# Fitting a nanobody to NusB, step by step

The starting design is a 122-residue nanobody that lies across several helices and an adjoining loop of the transcription antitermination protein NusB. All structures and binding effects here are computed, not measured, and may be mistaken.

Target sequence: MAHPARRGGHPHARRSKARRLAMQALYQWQMNAAAPSEIIAQFEADDTVFRGVDRDYFERLVTEIIGRVDAIDALYAPDLDRPVEALDPVSRAILRLAAHELADHLEVPFRVVIDEAVTLARRFGPEKSHAYVNAVLDRLSRRLRAVEHGAG

Starting nanobody: QVQLQESGGGLVQAGGSLRLSCAASGTISSYFPEGWYRQAPGKERELVASITSVGRTYYADSVKGRFTISRDNAKNTVYLQMNSLKPEDTAVYYCAVLALSSGRPPSAYYYWGQGTQVTVSS

Backbone model:
Amino acid sequence: MAHPARRGGHPHARRSKARRLAMQALYQWQMNAAAPSEIIAQFEADDTVFRGVDRDYFERLVTEIIGRVDAIDALYAPDLDRPVEALDPVSRAILRLAAHELADHLEVPFRVVIDEAVTLARRFGPEKSHAYVNAVLDRLSRRLRAVEHGAG
Amino acid sequence: QVQLQESGGGLVQAGGSLRLSCAASGTISSYFPEGWYRQAPGKERELVASITSVGRTYYADSVKGRFTISRDNAKNTVYLQMNSLKPEDTAVYYCAVLALSSGRPPSAYYYWGQGTQVTVSS
């Protein structure tokens, strides 16, 4: 029998896993700039990795972010204390993912987007990068989600 | 600079329909979603519906099944078809679009229309 630890996730957990995989795919793309379809195929070659993952959300995130990366960088760049090129690659991937969700996925509450990004930064990023990521995204969300903040 | 013009509001009896239009003038980015928001008297403005550049839609629970958002990219126009209207749909309806300024560094701003009144009588 299969080990019971692979029960599939709730919709929130399935999207959290998709975000993690999308962040990793973006990191790979930043290093080796392959076509989105090629990167997606490499990740999806191991079906066990995608157990309990919102696969459609993963594919959408990777495809849409890579296809619009310059516009996405322009969203958060004003909130940085350094150029985008000076960010560590993990923080850059996380900011690209979160900025895209803040701008394009209005069905996702801004606090969820930020909390997920901070979790990724805490888990995968340089020490204390989660505080920097949080500060940048808090400022960006006040511009992109002003109605949700009650300022709109 | 982007300018948005809403049209199609008015007075309608409960159960009726209206179609709102939001026409954009000026250069508008097709990268980011456009949305319809509403603000009833004494309430905070809320997102009603949005549509992304690839046609993916979102609807607030209060309007699902009754409202349909669509976009004509050739005309830079977003529509909100409102069917089965209820008195609680009474509000000023605003369209909004995200655009990047030409400044250095560029900043993202939502551009808002002036609003169009929708009044649903019981």
């Amino acid at each position: 029998m299969a080990h019971p630890a692979r029960r599939g996730g709730h919709p929130h957990a399935r999207r959290s896993k998709a975000r993690r995989l999308a962040m990793q795919a973006l990191y790979q793309w930043q290093m080796n700039a392959a076509a989105p379809s090629e990167i997606i195929a490499q990740f999806e070659a191991d079906d066990t990795v995608f157990r309990g993952v919102d696969r459609d959300y993963f594919e959408r995130l990777v495809t849409e972010i890579i296809g619009r990366v310059d516009a996405i960088d322009a969203l958060y760049a004003p909130d940085l204390d350094r150029p985008v090129e000076a960010l560590d690659p993990v923080s850059r991937a996380i900011l690209r993912l979160a900025a895209h969700e803040l701008a394009d996925h209005l069905e996702v509450p801004f606090r969820v987007v930020i909390d997920e990004a901070v979790t990724l930064a805490r888990r995968f990023g340089p020490e204390k990068s989660h505080a920097y990521v949080n500060a940048v995204l808090d400022r960006l969300s006040r511009r992109l989600r002003a109605v949700e903040h009650g300022a709109g | 600079q982007v300018q948005l013009q809403e049209s199609g509001g008015g007075l309608v009896q409960a159960g009726g329909s209206l179609r709102l239009s939001c026409a954009a003038s000026g250069t508008i980015s097709s990268y980011f979603p456009e949305g319809w928001y509403r603000q009833a008297p004494g309430k905070e403005r809320e997102l009603v519906a949005s549509i992304t550049s690839v046609g993916r839609t979102y609807y607030a629970d209060s309007v699902k099944g009754r409202f349909t958002i669509s976009r004509d990219n050739a005309k830079n126009t977003v529509y909100l078809q409102m069917n089965s209207l209820k008195p609680e749909d009474t509000a000023v309806y605003y369209c909004a679009v995200l655009a990047l300024s030409s400044g250095r560094p560029p900043s993202a701003y939502y551009y808002w229309g002036q609003g169009t009144q929708v009044t649903v009588s019981s």

Numbering runs sequentially along each chain, with no antibody scheme. The binder's CDR1 loop sits over NusB's Arg68, Ala71, Leu75 and Ala103, while CDR2 reaches the target's acidic Glu64 and Asp104. CDR3 covers NusB's Ala74, Pro78 and Leu144, and the framework rests against its Val147. Each step is compared with the parent sequence, the best design up to that point.

## Around the three binding loops

Following the mutation of Ser50 to Trp in the binder's CDR2, the complex shows severely impaired predicted binding. The serine only grazes NusB's Leu106, and with tryptophan there is no reliable placement of the nanobody. The double ring may be too bulky for this setting.

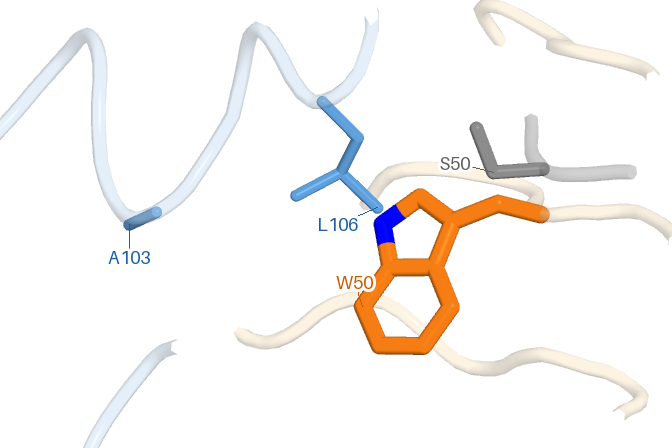
Ser50 to Trp near NusB's Ala103 and Leu106, with the old side chain in gray, the new one in orange and target residues in blue. Dashes in these pictures mark polar contacts in a single prediction; the discussion ignores those that don't recur across predictions.

With Pro106 to Tyr and Tyr110 to Leu in place in CDR3, the target is predicted to be engaged far worse than by the parent sequence. The proline lightly brushes NusB's Ala74 and Pro78, and the original tyrosine rests on its Leu144. The double mutant has no dependable pose. Lost loop stiffness or lost aromatic packing could be responsible, but this step cannot separate them.

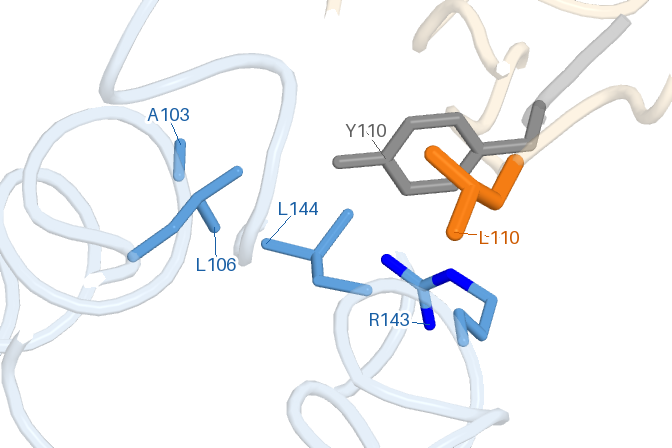
Tyr110 to Leu, with NusB's Ala103, Leu106, Arg143 and Leu144.

Were the binder to change Tyr31 to Lys in CDR1, the expected result would be a large loss of binding. The tyrosine lies against NusB's Arg68 and Ala71, and its backbone hydrogen-bonds to that arginine. Lysine gives no trustworthy pose, perhaps because it replaces a flat ring with a positive charge beside another positive charge.

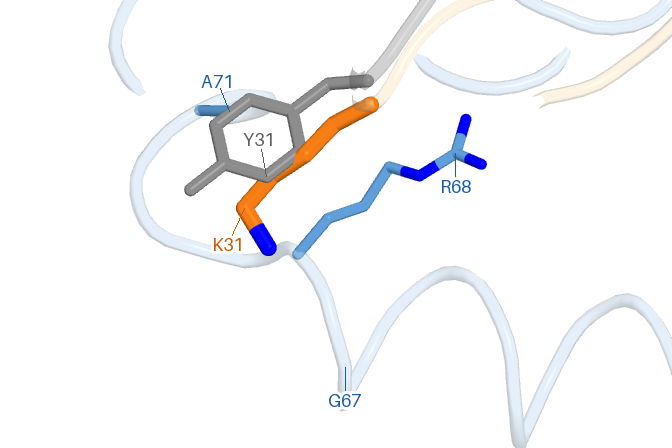
Tyr31 to Lys, beside NusB's Gly67, Arg68 and Ala71.

A CDR3 mutation, Leu100 to Phe, weakens modelled binding. Both side chains contact NusB's Ala74, so the larger ring finds no new partner. The binder's Thr52 even gains contact with the target's Asp104, and the contacts leave the decline unexplained.

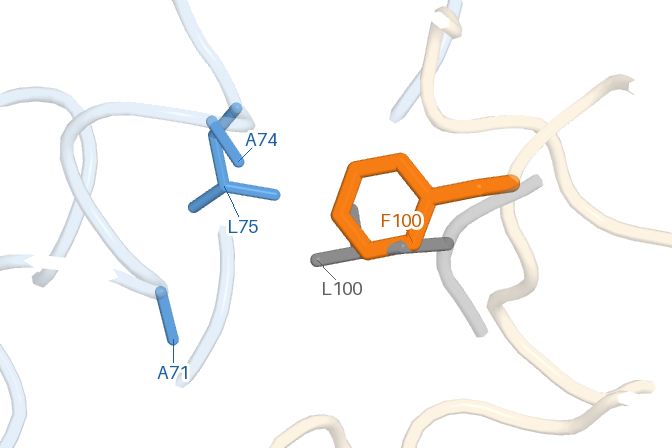
Leu100 to Phe, with NusB's Ala71, Ala74 and Leu75.

## Near NusB's Ala103, Leu106 and Leu144

Following Pro33 to Tyr in CDR1, the complex shows impaired binding in the prediction. Proline touches NusB's Ala103 and Asp104, whereas tyrosine touches Ala103 and Leu106, and the binder's Arg56 adds packing against the target's His105. A large ring may fit awkwardly where the loop runs so close to the target.

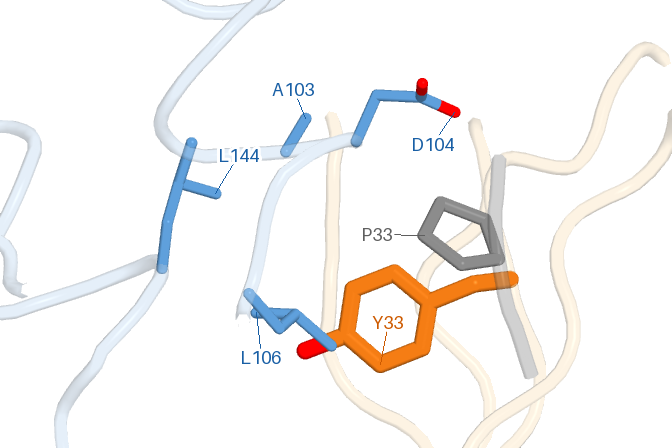
Pro33 to Tyr, among NusB's Ala103, Asp104, Leu106 and Leu144.

With Pro33 to Gly in CDR1 and Tyr58 to Phe in CDR2, NusB is predicted to be engaged better than by the parent sequence. Glycine gives up proline's contacts, while phenylalanine keeps tyrosine's place against the target's Glu107. Elsewhere, the binder's Thr52 and Leu100 pick up NusB's Asp104 and Ala71, respectively. Removing the proline may let neighboring loops settle, although neither mutation can be credited alone. Both are carried forward.

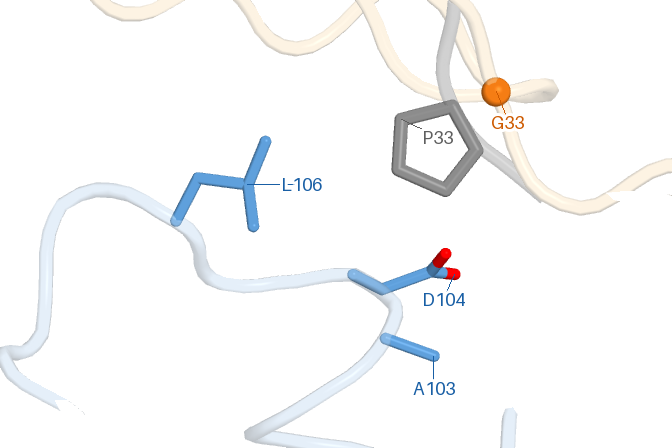
Pro33 to Gly, with NusB's Ala103, Asp104 and Leu106.

Were the binder now to change Ser50 to Tyr, predicted binding would stay about the same. The tyrosine makes fuller contact with NusB's Leu106, which the binder's Phe58 also reaches. The binder's Arg56 gains a salt bridge to the target's Asp104 and packing on His105, but its Phe32 loses the target's Ala103. Serine stays. A ring is evidently tolerated here, though the earlier tryptophan was both larger and tested in a different parent sequence.

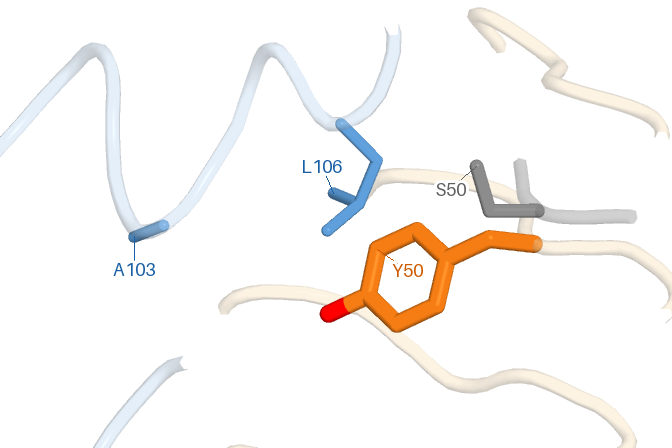
Ser50 to Tyr, beside NusB's Ala103 and Leu106.

A CDR2 mutation, Phe58 to Trp, weakens computed binding. Either ring lies against NusB's Glu107. The binder's Ser53 and the backbone of its Gly33 gain hydrogen bonds to the target's Asp104, while its Arg56 loses one to the target's His105. The larger ring may shift the loop unfavorably despite the added bonds.

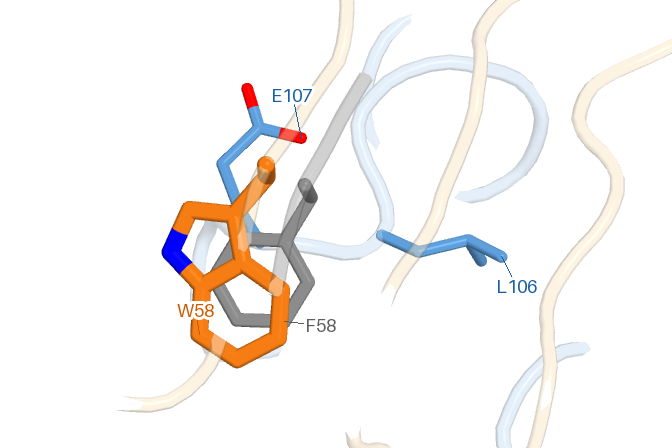
Phe58 to Trp, with NusB's Leu106 and Glu107.

Following Tyr110 to Phe in CDR3, predicted binding is sharply impaired. The tyrosine leans on NusB's Leu144, and the mutant cannot be placed with confidence. Only a hydroxyl has been removed, which suggests that this group matters, but the contacts do not reveal why.

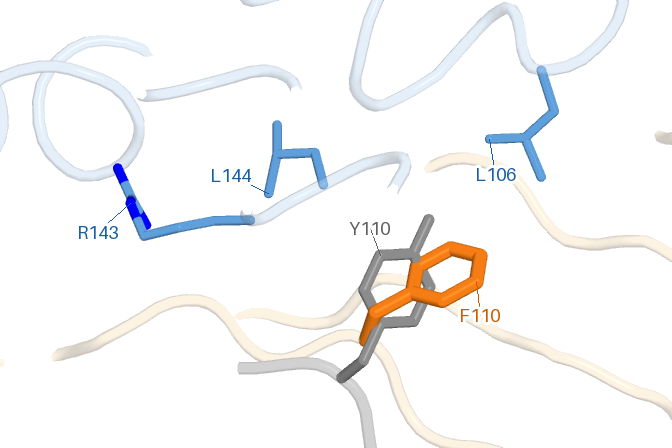
Tyr110 to Phe, near NusB's Leu106, Arg143 and Leu144.

## Around NusB's Glu64 and Asp104

With Val54 to Tyr in place in CDR2, the modelled binder engages NusB better than the parent sequence does. Valine hardly reaches the target's Glu64. Tyrosine lies against both Glu64 and Arg68 and hydrogen-bonds to the Glu64 backbone, so its length and polar tip probably bridge a gap that valine leaves open. The binder's Arg56 also gains packing on NusB's His105, while its Phe32 leaves NusB's Ala103. Tyr54 joins the parent sequence.

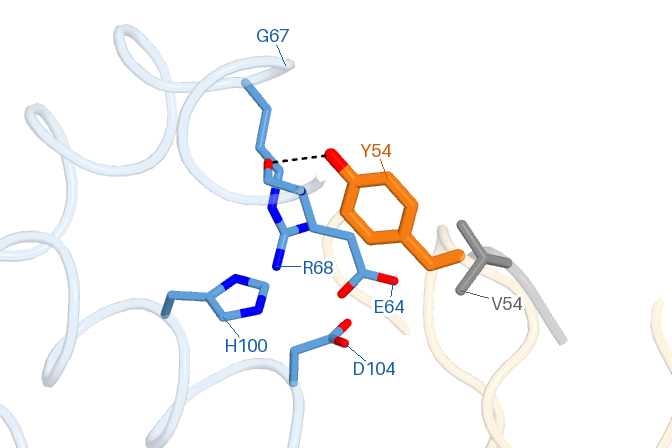
Val54 to Tyr, with NusB's Glu64, Gly67, Arg68, His100 and Asp104.

Were the binder to change Thr52 to Arg in CDR2, the expected result would be improved binding. Threonine touches and hydrogen-bonds to NusB's Asp104. Arginine keeps the packing, trades that bond for one to the target's Ala103 backbone, and extends to its Leu106. A long, positive side chain plausibly suits this acidic neighborhood, although it forms no salt bridge. Arg52 is kept.

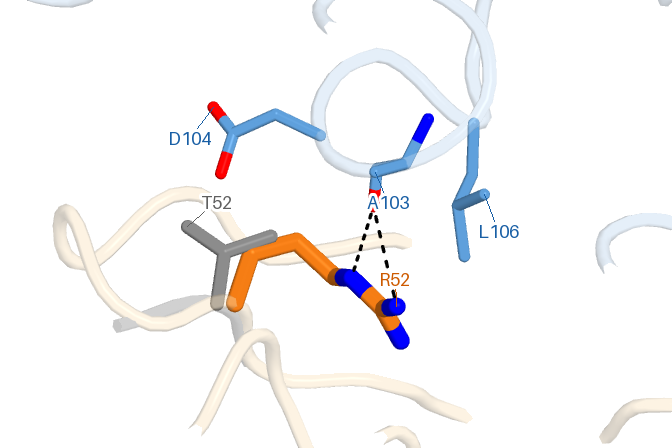
Thr52 to Arg, beside NusB's Ala103, Asp104 and Leu106.

A CDR1 mutation, Gly33 to Arg, greatly weakens predicted binding. Glycine has no lasting target contact, whereas arginine hydrogen-bonds to the backbone of NusB's Leu102, Ala103 and Leu144 and presses against Ala103 and Leu106. However, it also approaches the target's positive Arg145. The binder's Arg52 loses its hold on NusB's Ala103 and Leu106, and its Arg56 shifts its packing from NusB's His105 to Arg60. The newcomer seems to displace a useful neighbor and, like tyrosine earlier, argues against bulk here.

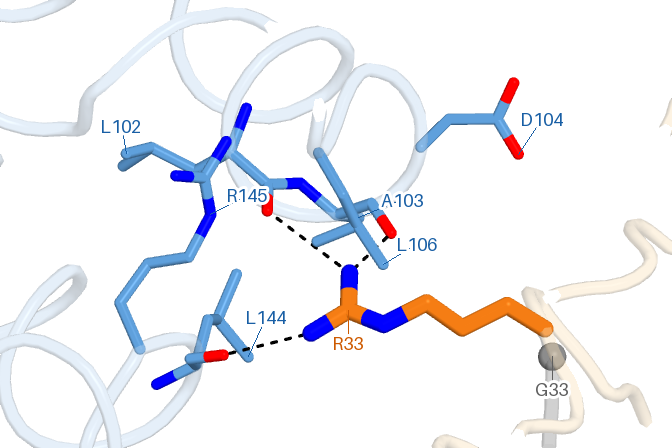
Gly33 to Arg, among NusB's Leu102, Ala103, Asp104, Leu106, Leu144 and Arg145.

## Along NusB from Arg60 to Pro78

Following Phe32 to Asp in CDR1, the complex shows far poorer computed binding. The phenylalanine covers NusB's Arg68, Ala71 and Leu75, and aspartate yields no convincing pose. Despite the nearby arginine, a short, charged side chain is probably a poor substitute on this largely hydrophobic patch.

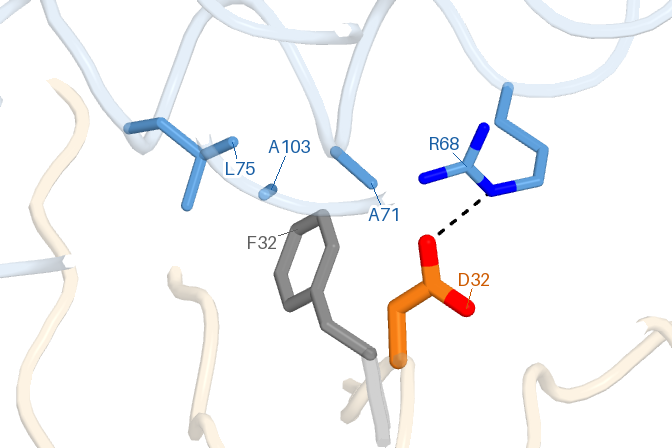
Phe32 to Asp, with NusB's Arg68, Ala71, Leu75 and Ala103.

With Arg56 to Tyr in place in CDR2, the target is predicted to be held much less well than by the parent sequence. Arginine forms salt bridges with NusB's Glu64 and Asp104 and rests on His105. Tyrosine contacts the target's Glu107 instead, and the binder's Phe58 loses the target's Leu106. The salt bridges appear to outweigh any repulsion from NusB's nearby Arg60.

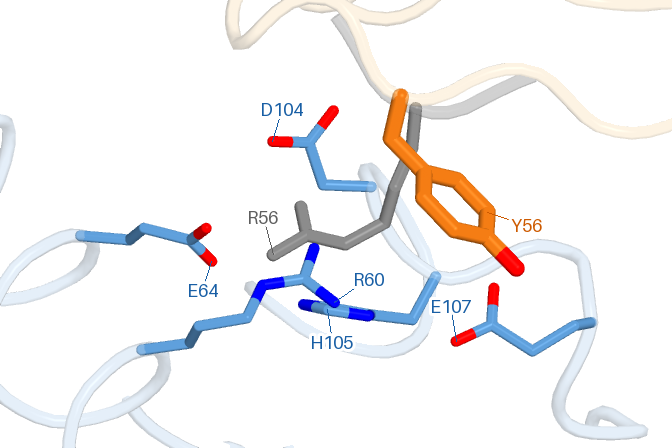
Arg56 to Tyr, with NusB's Arg60, Glu64, Asp104, His105 and Glu107.

Were the binder to change Ser53 to Trp in CDR2, little change in binding would be expected. Serine hydrogen-bonds to NusB's Arg68, while tryptophan packs against it. The exchange looks roughly even, and the parent sequence keeps its serine.

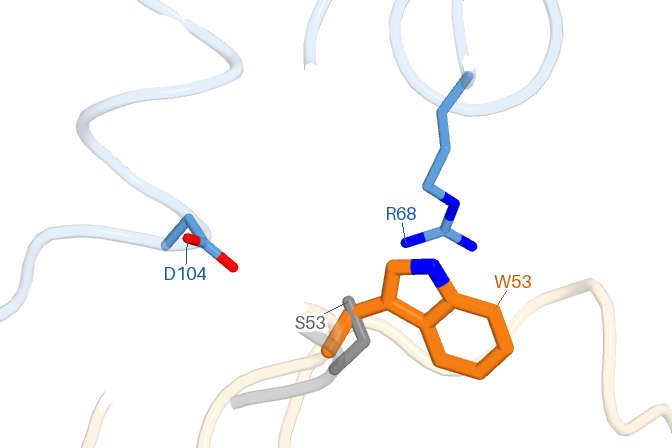
Ser53 to Trp, near NusB's Arg68 and Asp104.

A CDR3 mutation, Ser107 to Glu, leaves predicted binding essentially as it is. Both residues merely skim NusB's Pro78, so the added charge probably sits mostly in solvent. The mutation is not carried forward.

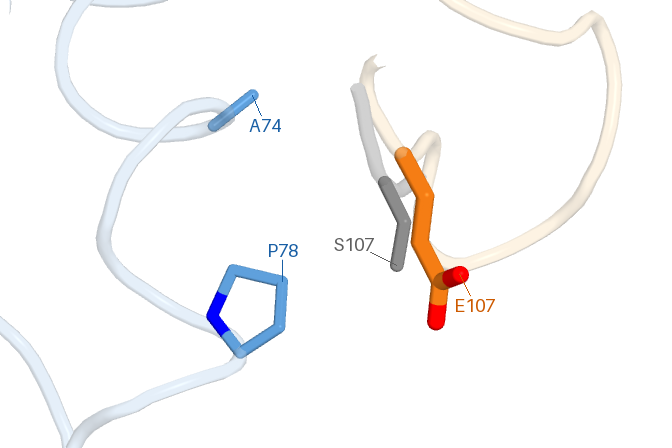
Ser107 to Glu, with NusB's Ala74 and Pro78.

## What NusB wants from a binder

The best design combines Pro33 to Gly, Thr52 to Arg, Val54 to Tyr and Tyr58 to Phe. It is predicted to bind far better than the starting nanobody, with a confidently modelled interface.

Final sequence: QVQLQESGGGLVQAGGSLRLSCAASGTISSYFGEGWYRQAPGKERELVASIRSYGRTFYADSVKGRFTISRDNAKNTVYLQMNSLKPEDTAVYYCAVLALSSGRPPSAYYYWGQGTQVTVSS

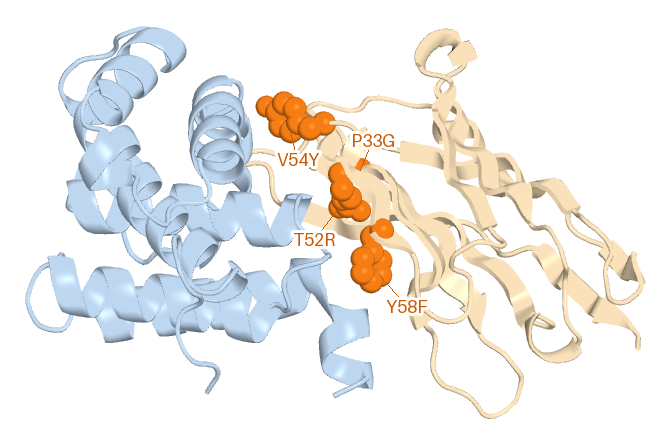
The whole final complex, with NusB in pale blue, the binder in pale orange and the side chains that differ from the start as orange spheres.

The predictions favor a CDR2 with long side chains that both pack and make polar contacts. The binder's Arg56 pairs with NusB's Glu64 and Asp104, while its Arg52 and Tyr54 hydrogen-bond to the target's backbone. Its Phe58 lies over NusB's Leu106 and Glu107, where a single ring fares better than tryptophan.

The rest of the modelled interface calls mainly for hydrophobic and aromatic residues in the binder: Phe32 over NusB's Ala71 and Leu75, Leu100 by its Ala74, and Tyr110, hydroxyl included, on its Leu144. The binder's Leu98, Tyr37 and Trp112 also make contact but remain untested.

In the binder, the predictions argue against bulk at position 33, a charged replacement for the ring at 31 or 32, and giving up the arginine at 56. Positions 53 and 107 tolerate the mutations tried, without gain. Across this surface, a new contact has to be weighed against the ones its neighbors lose.